Reading a nanobody's interface with SdhE, mutation by mutation

The target is the FAD assembly factor SdhE from an unclassified Sandarakinorhabdus: MSHDHRLRRLNFRAWHRGTKEADLLIGGFATRYAAGWNDAELRWFEAILDEQDVDVMGWAFGTIAVPPAFQGPLMDDLKKLDYVAVAMR

The starting binder is a nanobody: QVQLVESGGGLVQAGGSLRLSCTASGRTSGIYIMAWFRQAPGKERDRVSAIDINSGSTWYHDSVKGRFTISRDNAKNTVYLQMNSLKPEDTAVYYCAAFVFPGGSILHFELYWGQGTQVTVSS

Co-folded model of the target and the binder:
């Protein structure tokens, strides 16, 4: 599977969470950042997509403590919410 | 449904301080999180700080930790951002934001923005 095909699958998963708000947050994050990710970063995000959206959004907003397994630079990016402003314009 | 009005921006020398205010009006009972975002020229709007209105828990972007303090006055529906030790890199339009969870679920949120207030930090 090509890197590009993997990104398209990942982006599809990110944008189809089941609520408008989860789509915009999780999908918007992928749209903003995923093109520059290496293989380890893609695996990190694929693991995020397997989590419950209520948990992922709680981590992004800072209302729920981030598990150590998900801490790192990409979680820092998720918390910036710089993609929410663009996605909701 | 929710209106946000910011104040307190301006021009300040590096090392100086400013205090931003944001007052919410309208249907404020559904507000769970208030936040400050900033947008520097050529950049996206980044979340700088946030406060959970009910618990008082706070969040800070690493670039402002130890320099900025968010606080609330729930009786006035107002949040404040005390900005100390300002750097030229802090120059941006600062936006107040309110996250409303109408059904009490984080999965269904509404986002409201203020008009923004300019902060300029000269060297």
């Amino acid at each position: 599977m090509s890197h590009d095909h993997r990104l398209r699958r990942l982006n599809f998963r990110a944008w189809h969470r089941g609520t408008k708000e989860a789509d915009l947050l999780i999908g918007g994050f992928a749209t903003r950042y995923a093109a520059g990710w290496n293989d380890a970063e893609l695996r990190w995000f694929e693991a995020i997509l397997d989590e419950q959206d209520v948990d992922v959004m709680g981590w992004a907003f800072g209302t729920i403590a981030v598990p150590p397994a998900f801490q790192g630079p990409l979680m820092d990016d998720l918390k910036k919410l710089d993609y929410v402003a663009v996605a909701m314009r | 449904q929710v209106q946000l009005v910011e104040s307190g921006g301006g021009l300040v020398q590096a090392g100086g301080s400013l205090r931003l205010s944001c007052t919410a009006s309208g249907r404020t009972s559904g507000i769970y999180i208030m936040a400050w975002f900033r947008q520097a020229p050529g950049k996206e709007r980044d979340r700088v700080s946030a406060i959970d209105i009910n618990s008082g828990s706070t969040w800070y972007h690493d670039s402002v930790k130890g320099r900025f303090t968010i606080s609330r006055d729930n009786a006035k529906n107002t949040v404040y951002l005390q900005m100390n030790s300002l750097k030229p890199e802090d120059t941006a339009v600062y936006y107040c934001a309110a996250f409303v969870f109408p059904g009490g679920s984080i999965l269904h949120f509404e986002l409201y923005w203020g008009q923004g207030t300019q902060v300029t930090v000269s060297s």

The site is mostly helical. Target Val54, Met57 and Phe61 form a hydrophobic patch under the binder's CDR3 loop, with target loop residues Thr19 and Thr63 nearby. The binder's framework lies along the target stretch from Lys79 to Val86.

Numbering is sequential along each chain, with no antibody scheme. Mutated residues always belong to the binder, and the residues they touch to the target. Nothing is measured in a lab: structures are computed, and each effect is judged by how a prediction model rates the interface. Each round is compared with the template, the best design so far.

Round 1. In CDR3, Leu107 touches Thr19, Asp53 and Val54, His108 touches Thr19, and Phe109 lies against Glu21, Met57, Phe61 and Met88. What comes of Leu107 to His, His108 to Arg and Phe109 to Tyr?

Prediction: Computed affinity falls sharply, and no reliable pose emerges. Adding polar groups against a largely hydrophobic surface may be costly.

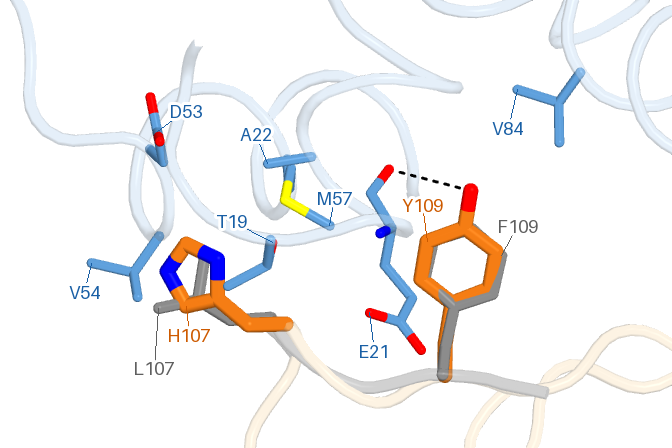
Phe109 to Tyr and Leu107 to His near target Thr19, Glu21 and Met57, with old side chains gray, new ones orange and target residues blue. Only one of the repeated predictions is pictured each time, with dashes for its possible hydrogen bonds; the text counts only contacts that most of the models share.

Round 2. Ser57 in CDR2 has no steady partner. What does Ser57 to Arg do?

Prediction: Modelled affinity rises, and Arg57 joins the template. It hydrogen-bonds to the Gly62 backbone and rests on Thr63 and Ile64, probably because its length spans a gap that serine cannot.

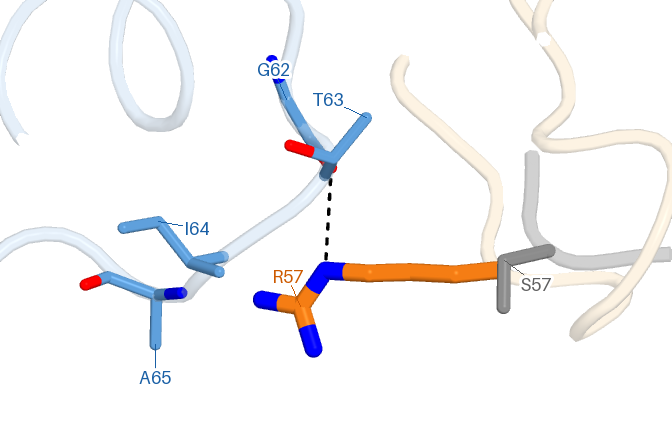
Ser57 to Arg beside target Gly62, Thr63 and Ile64.

Round 3. Arg57 holds the Gly62 loop, Leu107 and Phe109 cover the patch, and Leu111 in CDR3 meets Met88. How do Arg57 to Pro, Leu107 to Arg, Phe109 to Tyr and Leu111 to Tyr fare?

Prediction: Expected affinity falls steeply, leaving the binder's placement uncertain. Proline cannot donate arginine's hydrogen bond, though any of these mutations could contribute.

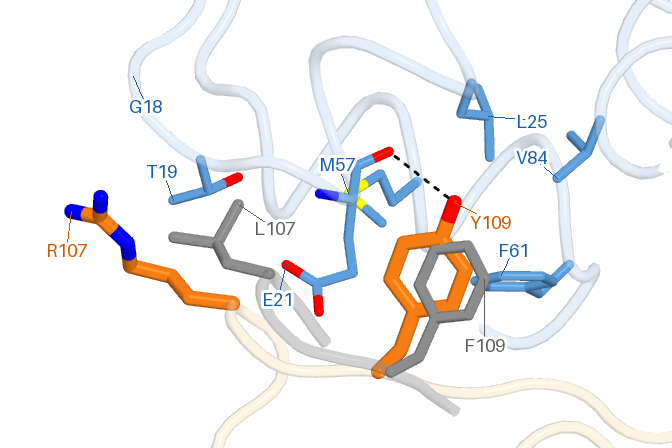
Phe109 to Tyr and Leu107 to Arg near target Thr19, Glu21 and Phe61.

Round 4. Phe109 sits among Glu21, Met57, Phe61, Val84 and Met88. What about Phe109 to Trp alone?

Prediction: Computed affinity falls. Tryptophan reaches Leu25 but loses Val84 and Met88, while binder Leu107 and His108 let go of target Thr19. The larger ring seems to displace the loop.

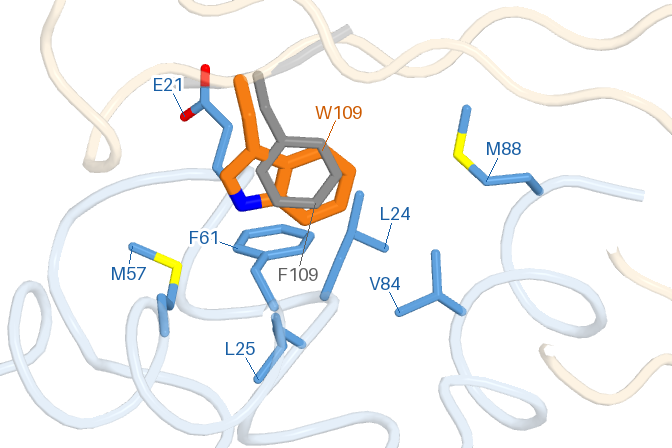
Phe109 to Trp among target Leu25, Met57, Phe61 and Met88.

Round 5. Trp59 in CDR2 rests on Lys79, Ile106 in CDR3 and Phe109 on the patch, and His108 on Thr19. What follows Trp59 to Glu, Ile106 to Val, His108 to Leu and Phe109 to Arg?

Prediction: There is a large fall in modelled affinity, with no dependable pose. Burying a charge at binder position 109 is one plausible cause.

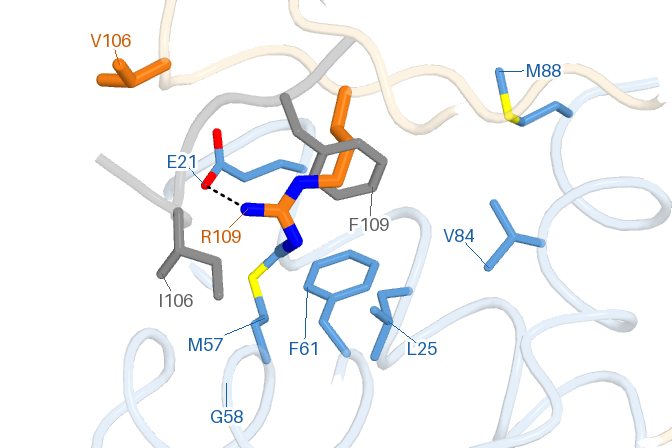
Phe109 to Arg and Ile106 to Val near target Glu21, Met57 and Phe61.

Round 6. Leu107 touches Asp53 and Val54, and its backbone hydrogen-bonds to Thr19. What does Leu107 to Thr change?

Prediction: Expected affinity falls. The smaller, more polar threonine keeps those partners and adds Met57, so the contacts do not explain the loss.

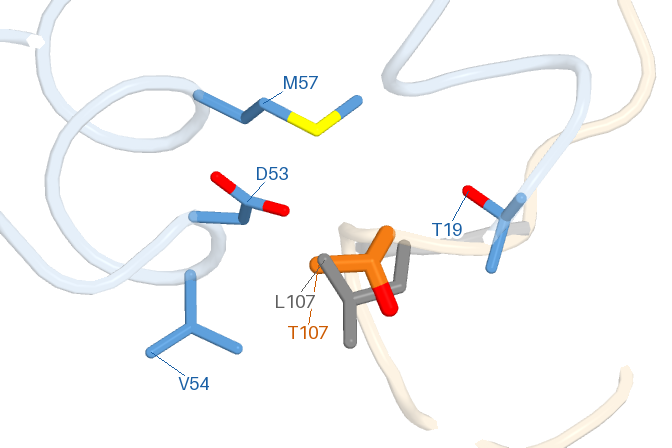
Leu107 to Thr beside target Thr19, Asp53, Val54 and Met57.

Round 7. Ile33 in CDR1 touches Phe61 and Thr63, His108 meets Thr19, and Leu111 meets Met88. Where do Ile33 to Tyr, His108 to Ile and Leu111 to Ile lead?

Prediction: Computed affinity falls a long way, and the binder cannot be placed reliably. A bulkier ring or altered branching may spoil the fit.

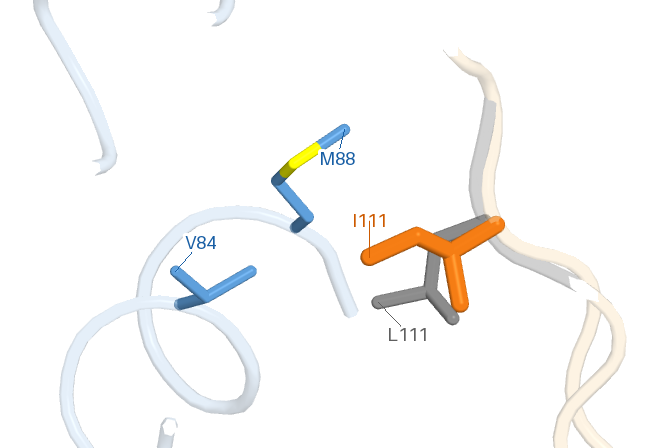
Leu111 to Ile, overlaid on the template's pose, near target Val84 and Met88.

Round 8. Within CDR3, Phe99 touches Phe61, Leu107 and His108 share Thr19, and Leu111 touches Met88. What results from Phe99 to Leu, Leu107 to Val, His108 to Asp and Leu111 to Ser?

Prediction: Modelled affinity falls heavily, without a trustworthy pose. Every replacement is smaller, which probably thins the hydrophobic packing.

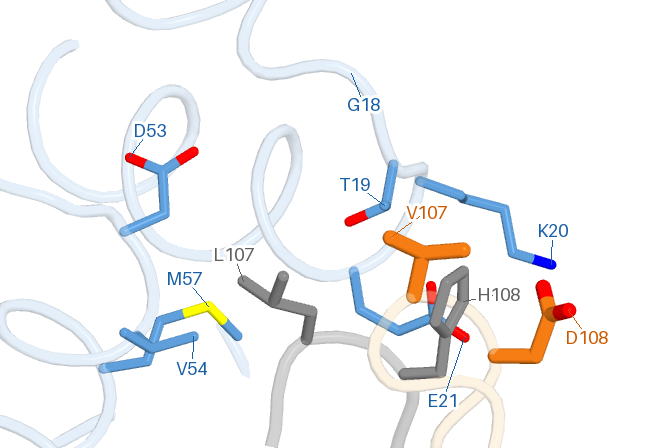
Leu107 to Val and His108 to Asp, overlaid on the template's pose, near target Thr19, Glu21 and Asp53.

Round 9. Ile33, Phe109 and CDR3's Phe101 all touch Phe61, while Arg57 bonds to Gly62. How about Ile33 to Val, Arg57 to Lys, Phe101 to Trp and Phe109 to Asn?

Prediction: Expected affinity falls markedly, and the pose is unresolved. Reshaping several side chains around target Phe61 may undo their joint fit.

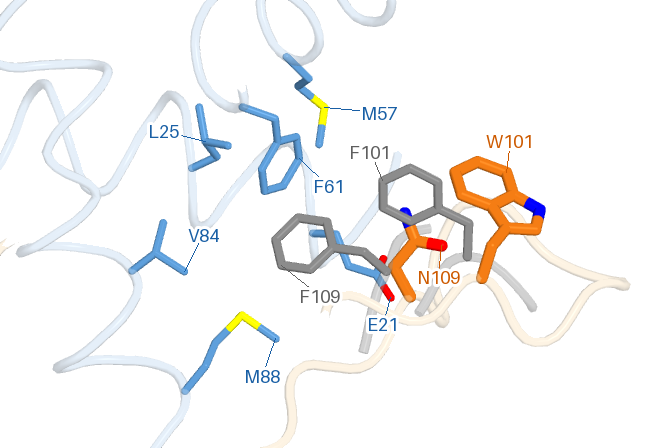
Phe109 to Asn and Phe101 to Trp, overlaid on the template's pose, near target Met57 and Phe61.

Round 10. Thr28 and Tyr32 in CDR1 lack steady contacts, while Leu107 touches Thr19, Asp53 and Val54. What do Thr28 to Leu, Tyr32 to Arg and Leu107 to Thr do together?

Prediction: Computed affinity rises sharply, and all three enter the template. Arg32 meets Thr63, Thr107 adds Met57, Leu28 finds no partner, and binder Ile33 leaves target Phe61. Since Thr107 alone is unfavorable, the CDR1 mutations appear to supply the gain or change how threonine is tolerated.

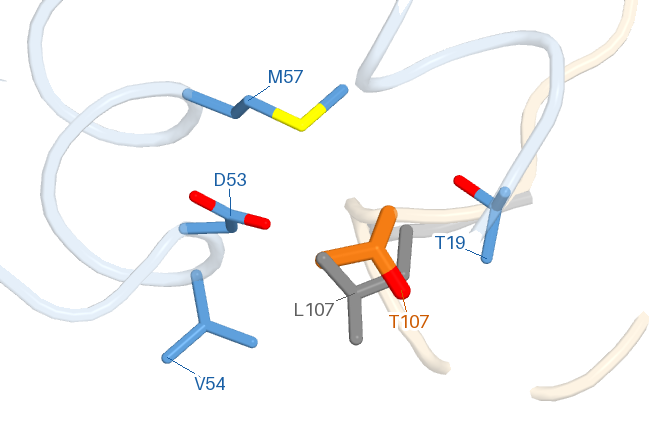
Leu107 to Thr among target Thr19, Asp53, Val54 and Met57.

Round 11. Glu110 in CDR3 makes no lasting contact. What is the effect of Glu110 to Arg?

Prediction: Modelled affinity falls. Arg110 has no partner either, but binder Phe37 loses target Ala85, and binder Trp113 loses a hydrogen bond to the target's Met88 backbone. The charge reversal may act indirectly, shifting how the framework sits.

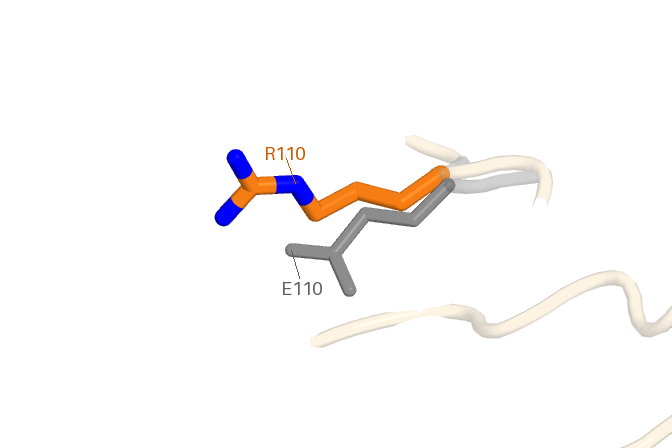
Glu110 to Arg, with no target residue close enough to draw.

Round 12. Trp59 lies on Lys79, and Ile106 and Phe109 share Met57 and Phe61. What happens with Trp59 to Asp, Ile106 to Ser and Phe109 to Leu?

Prediction: Expected affinity falls far, and no convincing pose forms. Lost hydrophobic surface probably outweighs any attraction between aspartate and target Lys79.

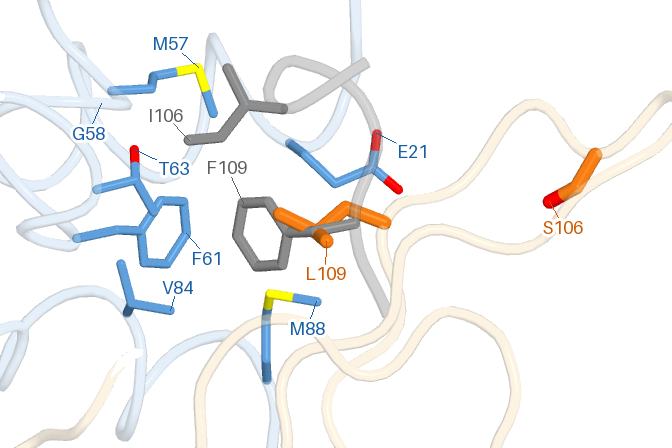
Phe109 to Leu and Ile106 to Ser, overlaid on the template's pose, near target Met57 and Phe61.

Round 13. Arg57 now touches Gly62 and Ala65, Phe101 touches Phe61, and Thr107 spans Thr19, Asp53, Val54 and Met57. What of Arg57 to Lys, Phe101 to Pro and Thr107 to Leu?

Prediction: A steep fall in computed affinity comes with an uncertain pose. Leu107 fits earlier templates, so suspicion leans toward the shorter lysine or the proline, which removes an aromatic ring and constrains the loop.

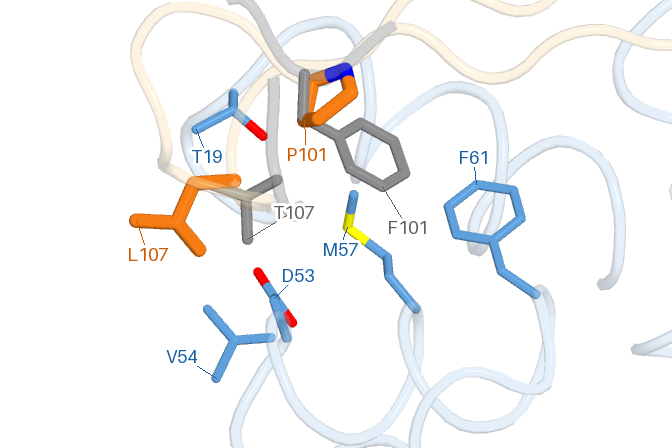
Thr107 to Leu and Phe101 to Pro near target Thr19, Val54 and Phe61.

Round 14. Asp52 in CDR2 grazes Thr63, Ser105 in CDR3 grazes Val54, and Phe101 and Phe109 meet Phe61. How do Asp52 to Glu, Phe101 to Asn, Ser105 to Ala and Phe109 to Tyr turn out?

Prediction: Modelled affinity falls greatly, with no clear placement. More polar groups around target Phe61 are a possible reason.

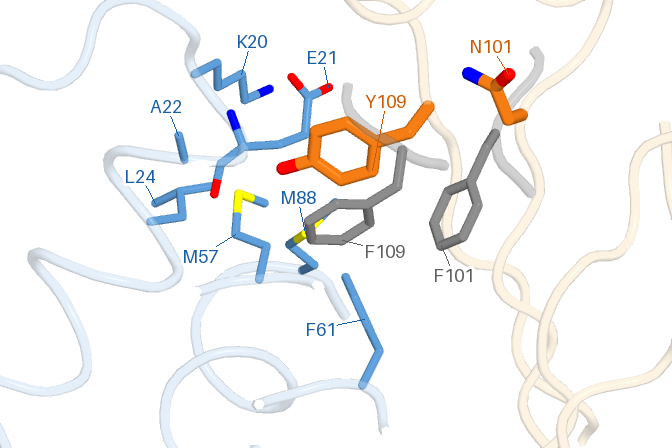
Phe109 to Tyr and Phe101 to Asn, overlaid on the template's pose, near target Glu21, Met57 and Phe61.

Round 15. Ile33 touches Thr63, while Thr107 and Phe109 lie on the patch. What do Ile33 to Ala, Thr107 to Leu and Phe109 to Val bring?

Prediction: Expected affinity falls severely, and the pose is unreliable. Alanine and valine may leave gaps where larger side chains sit in the template.

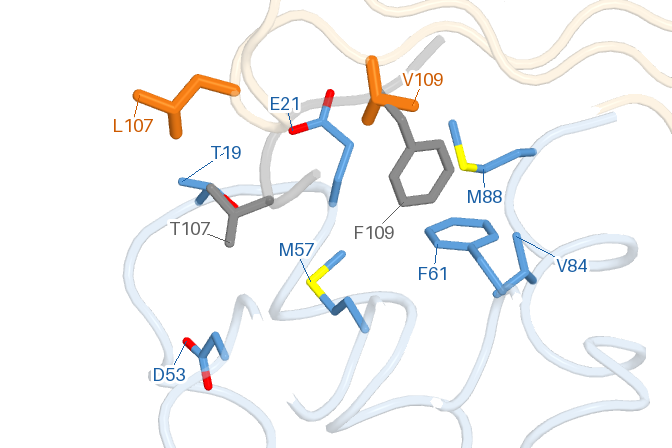
Phe109 to Val and Thr107 to Leu, overlaid on the template's pose, near target Thr19, Met57 and Phe61.

Round 16. Phe99 touches Phe61 and Leu81, and Ile106 and Phe109 cover the patch. What follows Phe99 to Tyr, Ile106 to Pro and Phe109 to Glu?

Prediction: Computed affinity falls sharply, with no settled pose. Glutamate would face hydrophobic residues and the like charge of target Glu21, and proline could distort the loop.

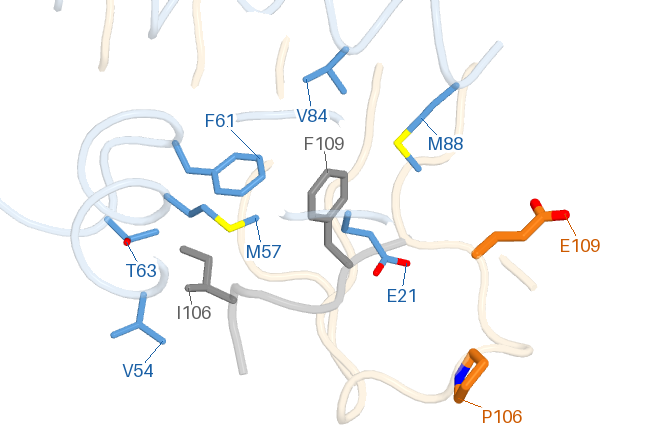
Phe109 to Glu and Ile106 to Pro, overlaid on the template's pose, near target Glu21, Val54 and Phe61.

Round 17. Ser29 and Ile31 in CDR1 have no steady partners, Ser105 brushes Val54, and Ile106 touches Val54, Met57 and Phe61. What comes of Ser29 to Phe, Ile31 to Lys, Ser105 to Asp and Ile106 to Leu?

Prediction: Modelled affinity rises, and all four are kept. Only Leu106 steadily touches the target, at Val54 and Met57. Binder Ile33 regains target Phe61 and binder Arg45 moves away from the like charge of target Arg89, though some framework packing is lost. The first two shifts may help, but no single mutation can be credited.

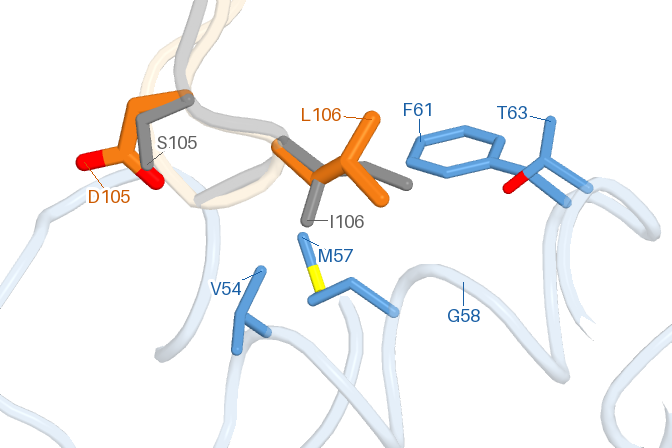
Ile106 to Leu and Ser105 to Asp near target Val54, Met57 and Phe61.

The best design combines rounds 2, 10 and 17, with predicted affinity far above the start: QVQLVESGGGLVQAGGSLRLSCTASGRLFGKRIMAWFRQAPGKERDRVSAIDINSGRTWYHDSVKGRFTISRDNAKNTVYLQMNSLKPEDTAVYYCAAFVFPGGDLTHFELYWGQGTQVTVSS

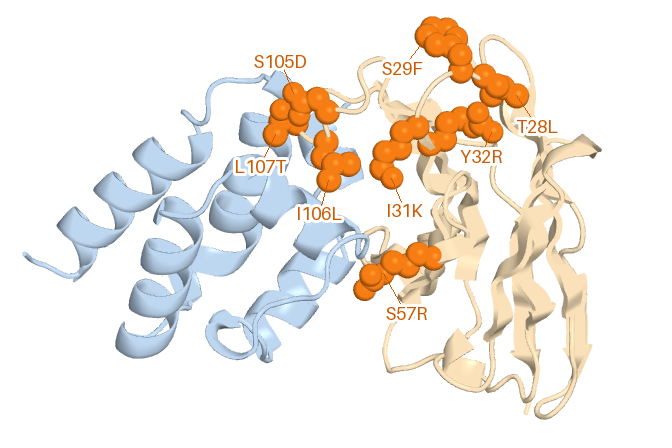
The whole final complex, with the target pale blue, the binder pale orange and side chains that differ from the start as orange spheres.

The predictions favor a close hydrophobic fit over target Val54, Met57, Phe61 and Met88, supplied by binder Ile33, Phe99, Phe101, Leu106, Phe109 and Leu111. Every variant replacing Phe109 fares worse, although only tryptophan is tested alone. Hydrogen bonds border this core: binder Arg57 reaches the target's Gly62 backbone, framework Arg47 holds the backbone of target Ala60, Phe61 and Lys79, and the backbone of binder residue 107 meets target Thr19. Threonine at 107 is favored only in company with the CDR1 mutations.

The same predictions argue against enlarging binder Phe109 or reversing the charge of binder Glu110. Less certainly, because those mutations come in groups, they discourage shrinking the core side chains or replacing them with polar residues or proline.